User: What surface does this nanobody cover on its target, an interleukin from a damselfish (Pomacentridae)?

Target: MEHFIRIAFWIFTLSGSLQAKSLSVMSDFRISLMRDYVECPNSTFYTPENVLDKCITTAVDCVMKELHGTANEECTDREGYINQALDAIDKIRKGGKMDKDHGLTDTDCACEKWRQTSFSEFLNKTNDLLEKINSN

Starting nanobody: QVKLEESGGGLVQAGGSLRLSCAASGSIDRIIEMGWFRQAPGKEREFVADIFWRSGYTYYADSVKGRFTIYRDNYKNTVYLQMNSLKPEDTAVYYCNARLKGEVNHYWGQGTQVTVSS

Structure prediction before any mutation:
């Protein structure tokens, strides 16, 4: 009984850590760290929400743009959690779940068409977007 | 309270190059990003390129990646758009744009015409 449980744990660990689950857990954890430890008073963020499939790649790029720029410009981040989150999101972007050639269909997906929200809501909607990507 | 003045537009043949400039004045200490949008006749205004003021991080529309380069002059509060390998479909009025900390509405220049002849 005990040895079978240990073998099953090894099999589950190997399969559970192989691919999409580990990327989803990693990105969700990084978002929660930003929510808890990054302070962005009086800042607003373009926030992709209810993202159509054709806009997924552009929406992820919009999120990364806001984290690279607006968050790094306006927020206090003593532990560097913004850059850690950027690394995690970039791995999802490059992990082959999205179209590598995302020849942007222009104005329909433009970052500036999304409403601007607080950092907290931006993080919540970003988590929703990444969950949508990982469930595909 | 930011004023944006564009320059550098004009007429150019396909395959040619232009450099647009946008000088910012006023409350420039609050600028977090500046960039360029363009609008062709009968079309919606579309994003072209963007640069974040302190970090220098840049972002481009897919239609201009590899052809256009945005950069800033740290000493003149000026942003440039170097446009290479121009195509007739790049013909538009190009608007400079600035986003200030804590403000939802962007500041806009008056626009500069770029015309690319075939």
């Amino acid at each position: 009984m005990e040895h079978f449980i240990r073998i099953a744990f090894w099999i589950f660990t190997l399969s559970g850590s192989l691919q999409a689950k580990s990327l989803s857990v990693m990105s969700d954890f990084r978002i929660s760290l930003m929510r808890d430890y990054v302070e962005c008073p009086n800042s607003t963020f373009y926030t992709p929400e209810n993202v159509l499939d054709k806009c997924i790649t552009t929406a992820v790029d919009c999120v990364m743009k806001e984290l690279h720029g607006t968050a790094n410009e306006e927020c206090t981040d003593r532990e560097g959690y913004i850059n850690q989150a950027l690394d995690a999101i970039d791995k999802i972007r490059k992990g082959g779940k999205m179209d590598k050639d995302h020849g942007l269909t222009d104005t329909d997906c433009a970052c500036e068409k999304w409403r601007q929200t607080s950092f907290s809501e931006f993080l919540n909607k970003t988590n929703d977007l990444l969950e949508k990507i990982n469930s595909n | 309270q930011v004023k944006l003045e564009e320059s550098g537009g004009g007429l150019v043949q396909a395959g040619g190059s232009l450099r647009l400039s946008c000088a910012a004045s006023g409350s420039i200490d609050r600028i977090i990003e500046m960039g360029w949008f363009r609008q062709a006749p009968g079309k919606e205004r579309e994003f072209v390129a963007d640069i974040f003021w302190r970090s220098g991080y840049t972002y481009y529309a897919d239609s201009v990646k590899g052809r256009f380069t945005i950069y800033r002059d740290n000493y003149k509060n000026t942003v440039y758009l170097q446009m290479n390998s121009l195509k007739p479909e790049d013909t538009a009025v190009y608007y400079c744009n600035a986003r200030l900390k804590g403000e939802v509405n962007h500041y806009w220049g008056q626009g500069t015409q770029v015309t690319v002849s075939s």

Advisor: It covers a glutamate-rich helical stretch of the target from K65 to E74, a loop around T44 and Y46, and a patch from E112 to Q116. Numbering runs sequentially along each chain, without an antibody scheme. The structures and all effects on binding are computed from a model of the interface, not measured.

User: Does I32R, in the binder's CDR1, make the association less stable?

Advisor: No, it is predicted to become far more stable, and this variant becomes the current lead. Isoleucine only rests against the target's E73 and E74. Arginine forms a salt bridge with E74, lies against T70 and hydrogen-bonds to T44. A long, positive side chain seems well suited to this acidic, polar surface.

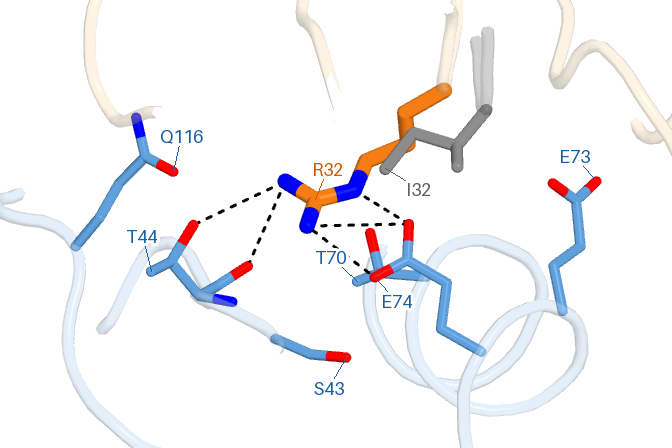
I32R beside target T44, T70, E73 and E74, with the old side chain gray, the new one orange and target residues blue. In every panel, a dashed line is a polar contact in that particular model; the discussion ignores those that don't recur across predictions.

User: Is H106V, in CDR3, likely to hurt the interaction?

Advisor: No, it is expected to help, so it joins I32R in the current lead. Histidine hydrogen-bonds to the target's Y46, whereas valine only grazes Y46 and Q116. The contacts don't explain the gain.

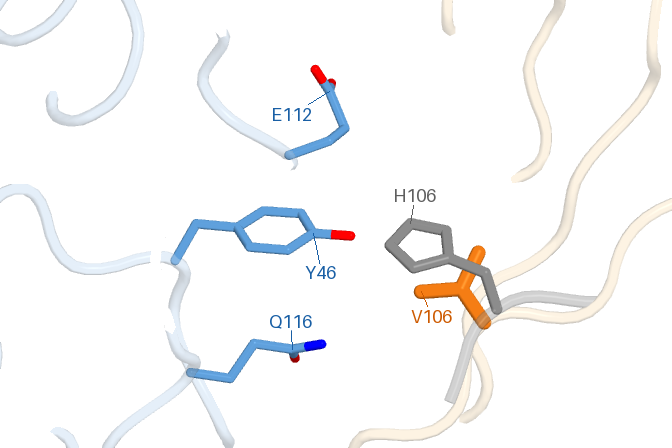
H106V near target Y46, E112 and Q116.

User: Can Y57W, in CDR2, be regarded as beneficial?

Advisor: No, it is predicted to be inconsequential and isn't kept. Tyrosine sits against the target's H68. Tryptophan also reaches K65, but either ring apparently serves.

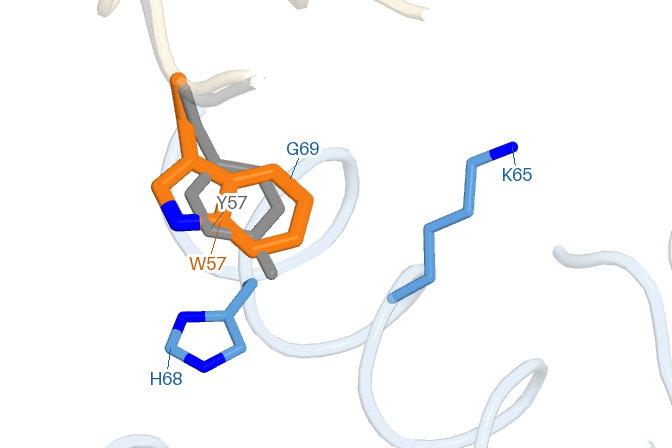
Y57W beside target K65, H68 and G69.

User: Does E33P, in CDR1, destabilize the complex?

Advisor: Yes, predicted stability falls sharply. Glutamate sits near the target's like-charged E66, while proline makes no lasting contact. Any relief from repulsion may be outweighed by proline constraining the backbone next to the binder's R32.

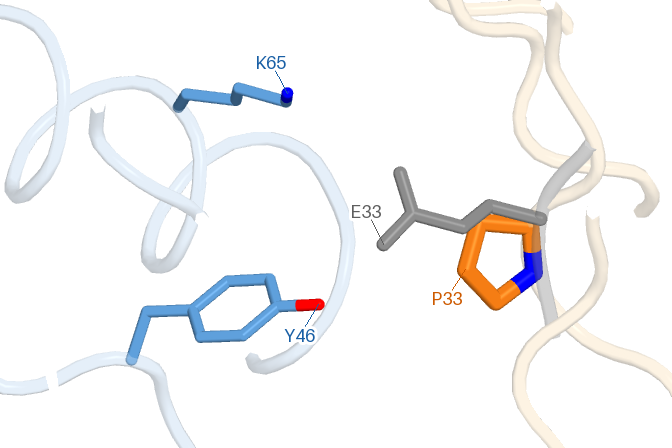
E33P near target Y46 and K65.

User: Would Y57N, R99Y and V104N together hurt?

Advisor: Yes, they likely do, and the modelled pose shifts. N57 trades packing on the target's H68 for a hydrogen bond to its backbone. In CDR3, Y99 keeps contact with target Y46 but loses arginine's salt bridge to E66 and hydrogen bonds to T44 and Q116. N104 leaves target T44 and Q116 to bond with the backbone of E112 and W114. No single mutation can be blamed.

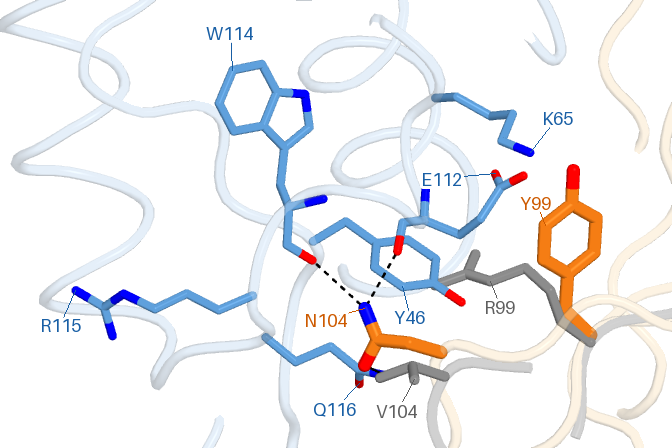
R99Y and V104N near target Y46, E112, W114 and Q116, with the earlier binder superimposed on the variant's pose.

User: Is combining E33W, R99W and K101N beneficial?

Advisor: No, it is predicted to be highly detrimental. The binder has no reliable placement, so the new contacts are unknown. Two bulky rings may crowd the area by the target's E66, but the three effects can't be separated.

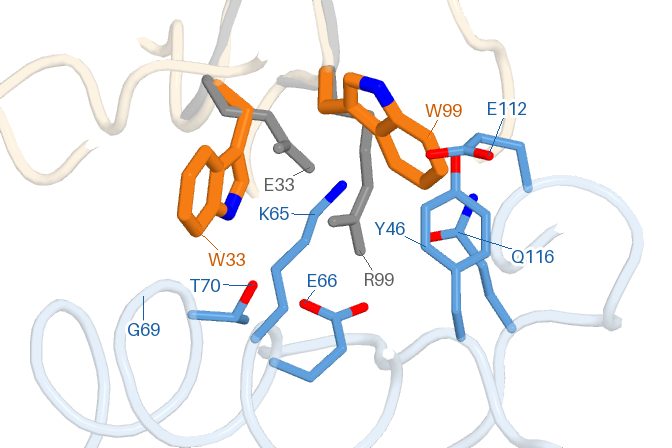
R99W and E33W near target Y46, K65 and E66, with the variant superimposed on the earlier design's pose.

User: Does R54K, in CDR2, loosen the association?

Advisor: No, computed stability is about the same, and arginine stays. Both long, positive side chains lie against the target's E73.

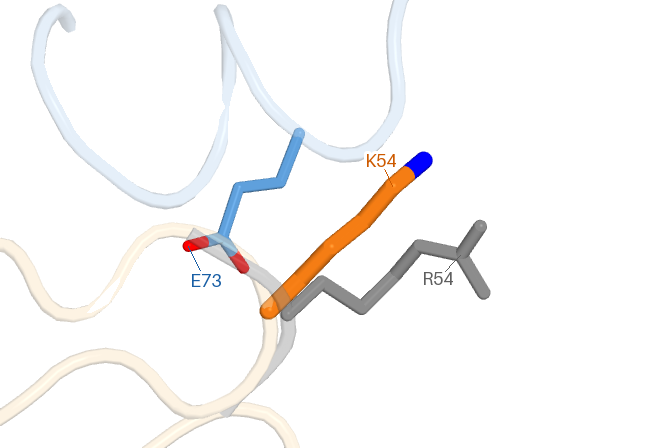
R54K beside target E73.

User: Is F52L, also in CDR2, likely to hurt?

Advisor: Yes, it is expected to hurt badly. Phenylalanine spreads across the target's K65, G69, T70 and E73, while leucine touches only G69. Glycine leaves a flat patch on the helix, which a ring probably covers better.

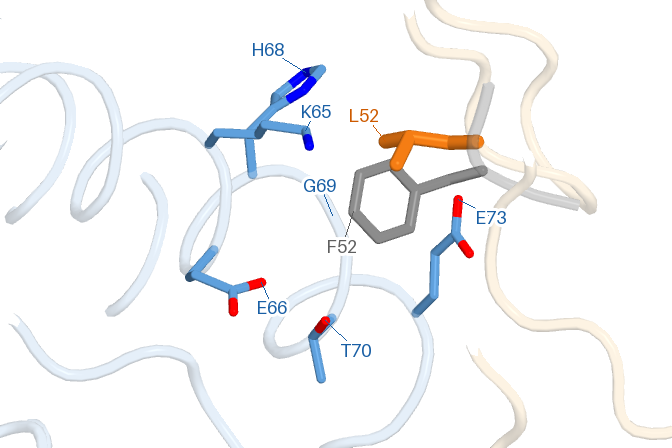
F52L beside target K65, G69, T70 and E73.

User: Can F52D be considered beneficial?

Advisor: No, it is strongly detrimental in the prediction, and the pose moves. Of the ring's contacts, aspartate keeps only the target's E73, a like charge. Lost coverage and repulsion plausibly both contribute.

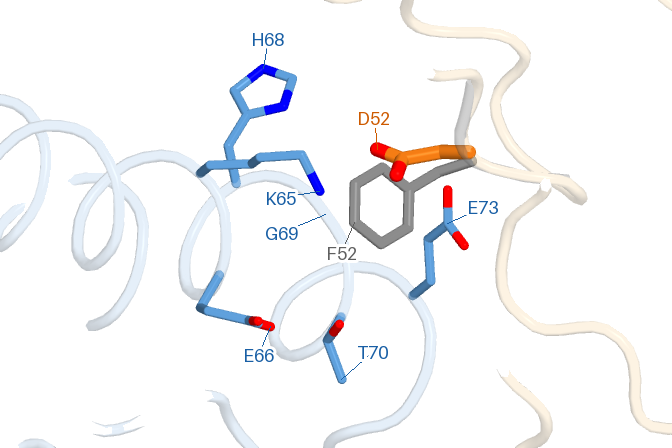
F52D beside target K65, G69, T70 and E73.

User: Does R32V make the association less stable?

Advisor: Yes, modelled stability drops steeply. Valine touches the target's E74 but loses the salt bridge, the T44 hydrogen bond and the T70 contact. Like the original isoleucine, it seems to lack the necessary reach and charge.

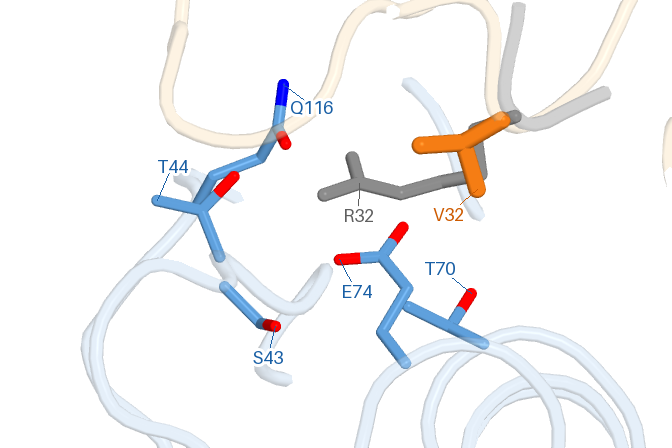
R32V near target T44, T70 and E74.

User: Would R99K hurt the interaction?

Advisor: Yes, it is predicted to hurt. Lysine keeps contact with the target's Y46 but loses the links to T44, E66 and Q116, and the binder's R32 lets go of its T44 bond. In this setting, arginine's branched tip apparently offers more than charge.

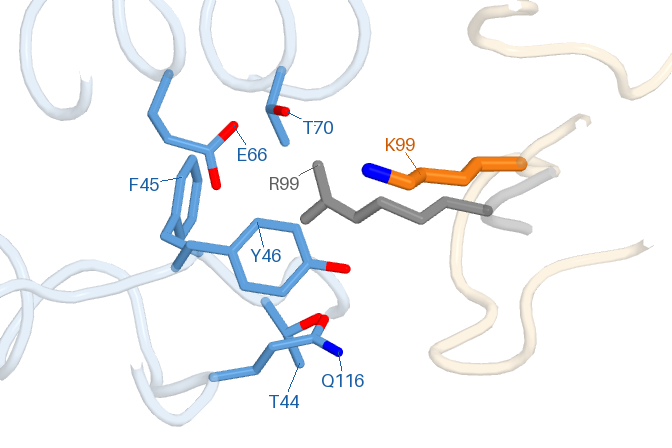
R99K among target T44, Y46, E66 and Q116.

User: Does E33Y benefit engagement?

Advisor: No, the predicted harm is large. Tyrosine removes the like charge near the target's E66 and leans on K65, but the binder's R32 and V104 lose contacts with T44. It also cannot pair with target K65 by charge, as glutamate does in some variants, which may matter for proline too.

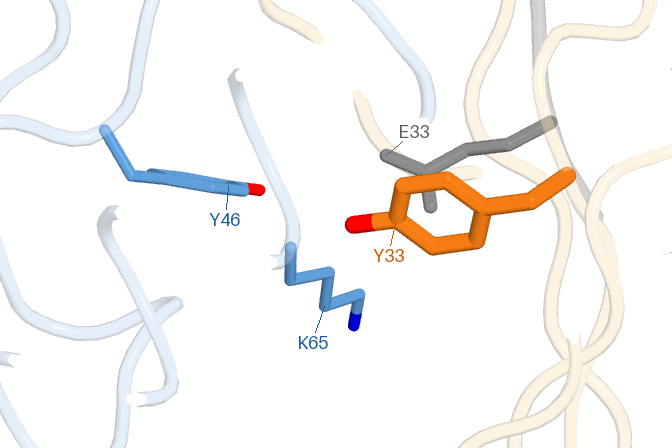
E33Y near target Y46 and K65.

User: Does R99Q destabilize the association?

Advisor: Yes, greatly, by prediction. Glutamine touches and hydrogen-bonds to the target's Y46, but the links to T44, E66 and Q116 vanish. It fares worse than lysine, suggesting that positive charge counts here.

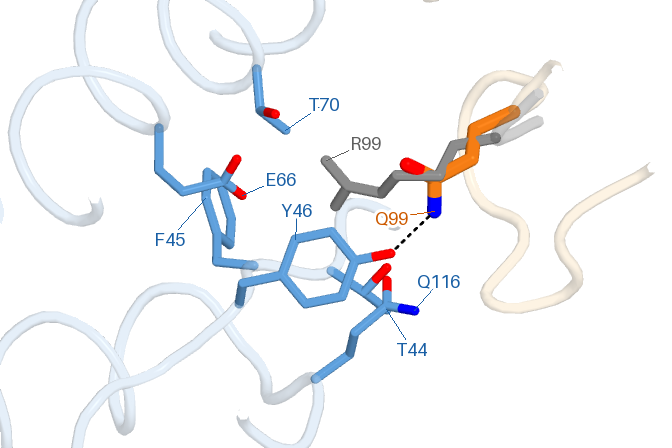
R99Q among target T44, Y46, E66 and Q116.

User: Is K101E, in CDR3, likely to hurt?

Advisor: No, the modelled interaction stays about the same, and lysine remains. Both residues rest on the target's E74. Lysine forms no salt bridge there, which may be why reversing the charge is tolerated.

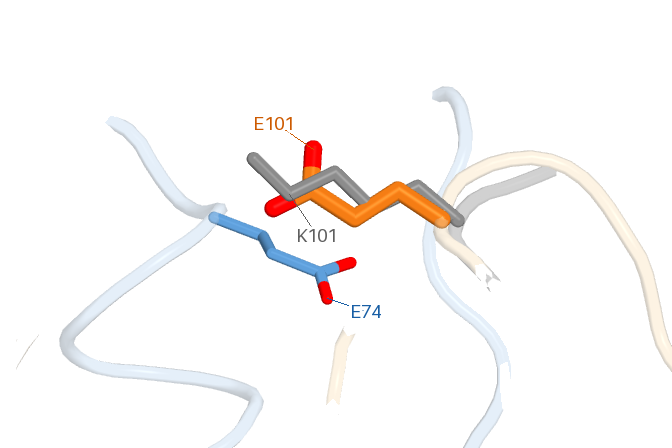
K101E beside target E74.

User: Can Y57K be regarded as beneficial?

Advisor: No, it is computed to be detrimental. Lysine still touches the target's H68, but a flexible chain probably fits it less well than a ring.

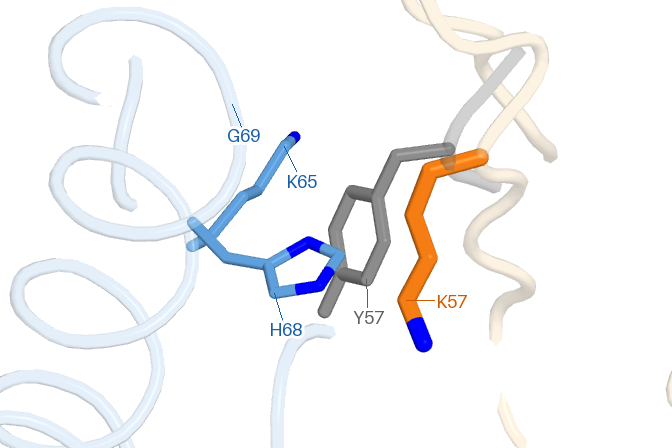
Y57K beside target K65, H68 and G69.

User: Do F52Y, S55T and Y57W together make the association less stable?

Advisor: No, predicted stability rises, and all three enter the current lead. Y52 still covers the target's G69, T70 and E73, and now hydrogen-bonds to K65. T55 preserves serine's hydrogen bonds to E73. W57 spans target K65, H68 and G69 and hydrogen-bonds to H68. The binder's E33 and F47 also engage K65. Y57W alone makes little difference, so the gain may come from the other mutations or from the combination.

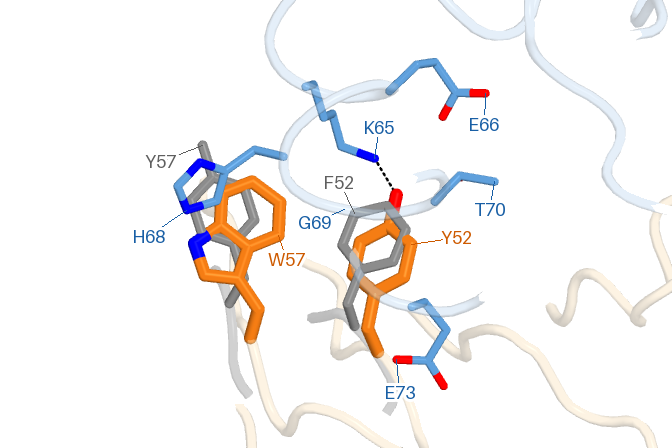
F52Y and Y57W along target K65, H68, G69, T70 and E73.

User: Would R99K hurt in this background?

Advisor: No, the predicted interaction is about the same, though arginine is retained. Lysine hydrogen-bonds to the target's Q116 but loses T44, Y46 and E66. The contacts don't explain why this is now tolerated, although the altered CDR2 might compensate.

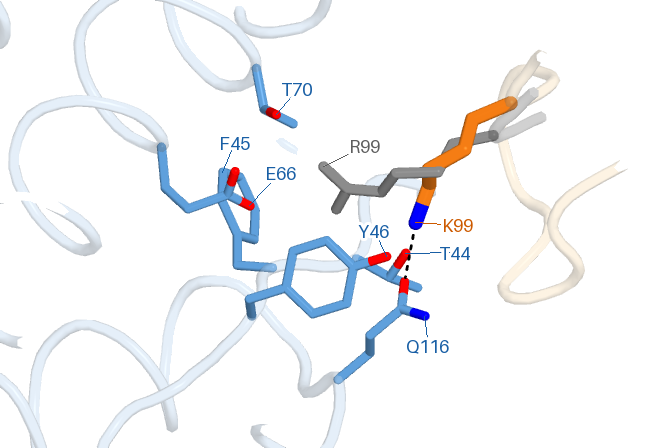
R99K near target T44, Y46, E66 and Q116.

User: Is W53T, in CDR2, beneficial?

Advisor: No, it is expected to be inconsequential, so tryptophan stays. Both residues hydrogen-bond to the target's E73 through their own backbone, presumably making the side chain secondary.

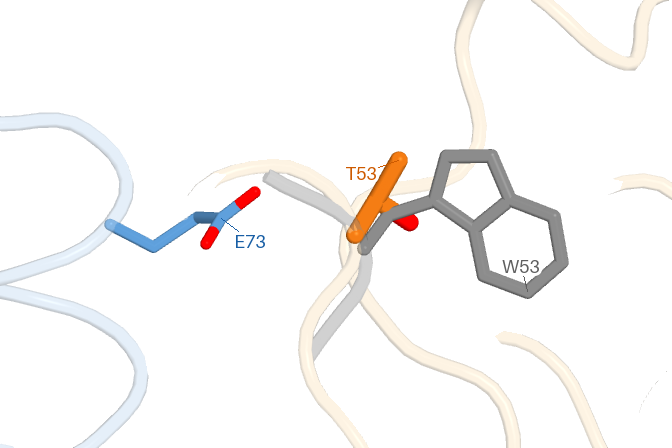
W53T beside target E73.

User: Which design is best overall?

Advisor: The one carrying I32R, F52Y, S55T, Y57W and H106V. Its interface is modelled with confidence, and it is predicted to bind far better than the starting nanobody.

Final sequence: QVKLEESGGGLVQAGGSLRLSCAASGSIDRIREMGWFRQAPGKEREFVADIYWRTGWTYYADSVKGRFTIYRDNYKNTVYLQMNSLKPEDTAVYYCNARLKGEVNVYWGQGTQVTVSS

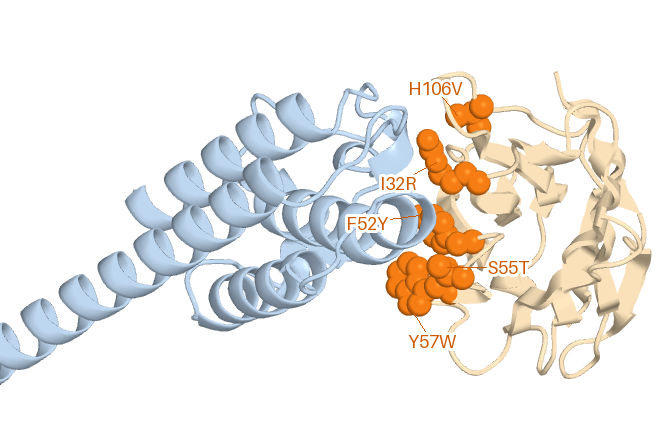
The whole final complex, with the target pale blue, the binder pale orange and side chains that differ from the start as orange spheres.

User: What does this target want from a binder?

Advisor: The predictions favor arginine at binder position 32, linking the target's T44 and E74, and aromatic rings at 52 and 57, covering the helix around H68 and G69. They favor positive charge at 99, near target E66, with arginine safest and lysine tolerated in one background. Glutamate at binder position 33 is preferred despite its like-charged neighbor, as is valine over histidine at 106. Serine or threonine at 55 supplies hydrogen bonds to target E73, while binder positions 53, 54 and 101 accept the substitutions tried.

The predictions disfavor branched hydrophobic residues at binder position 32, proline or tyrosine at 33, loss of the ring at 52 or 57, and an uncharged side chain at 99.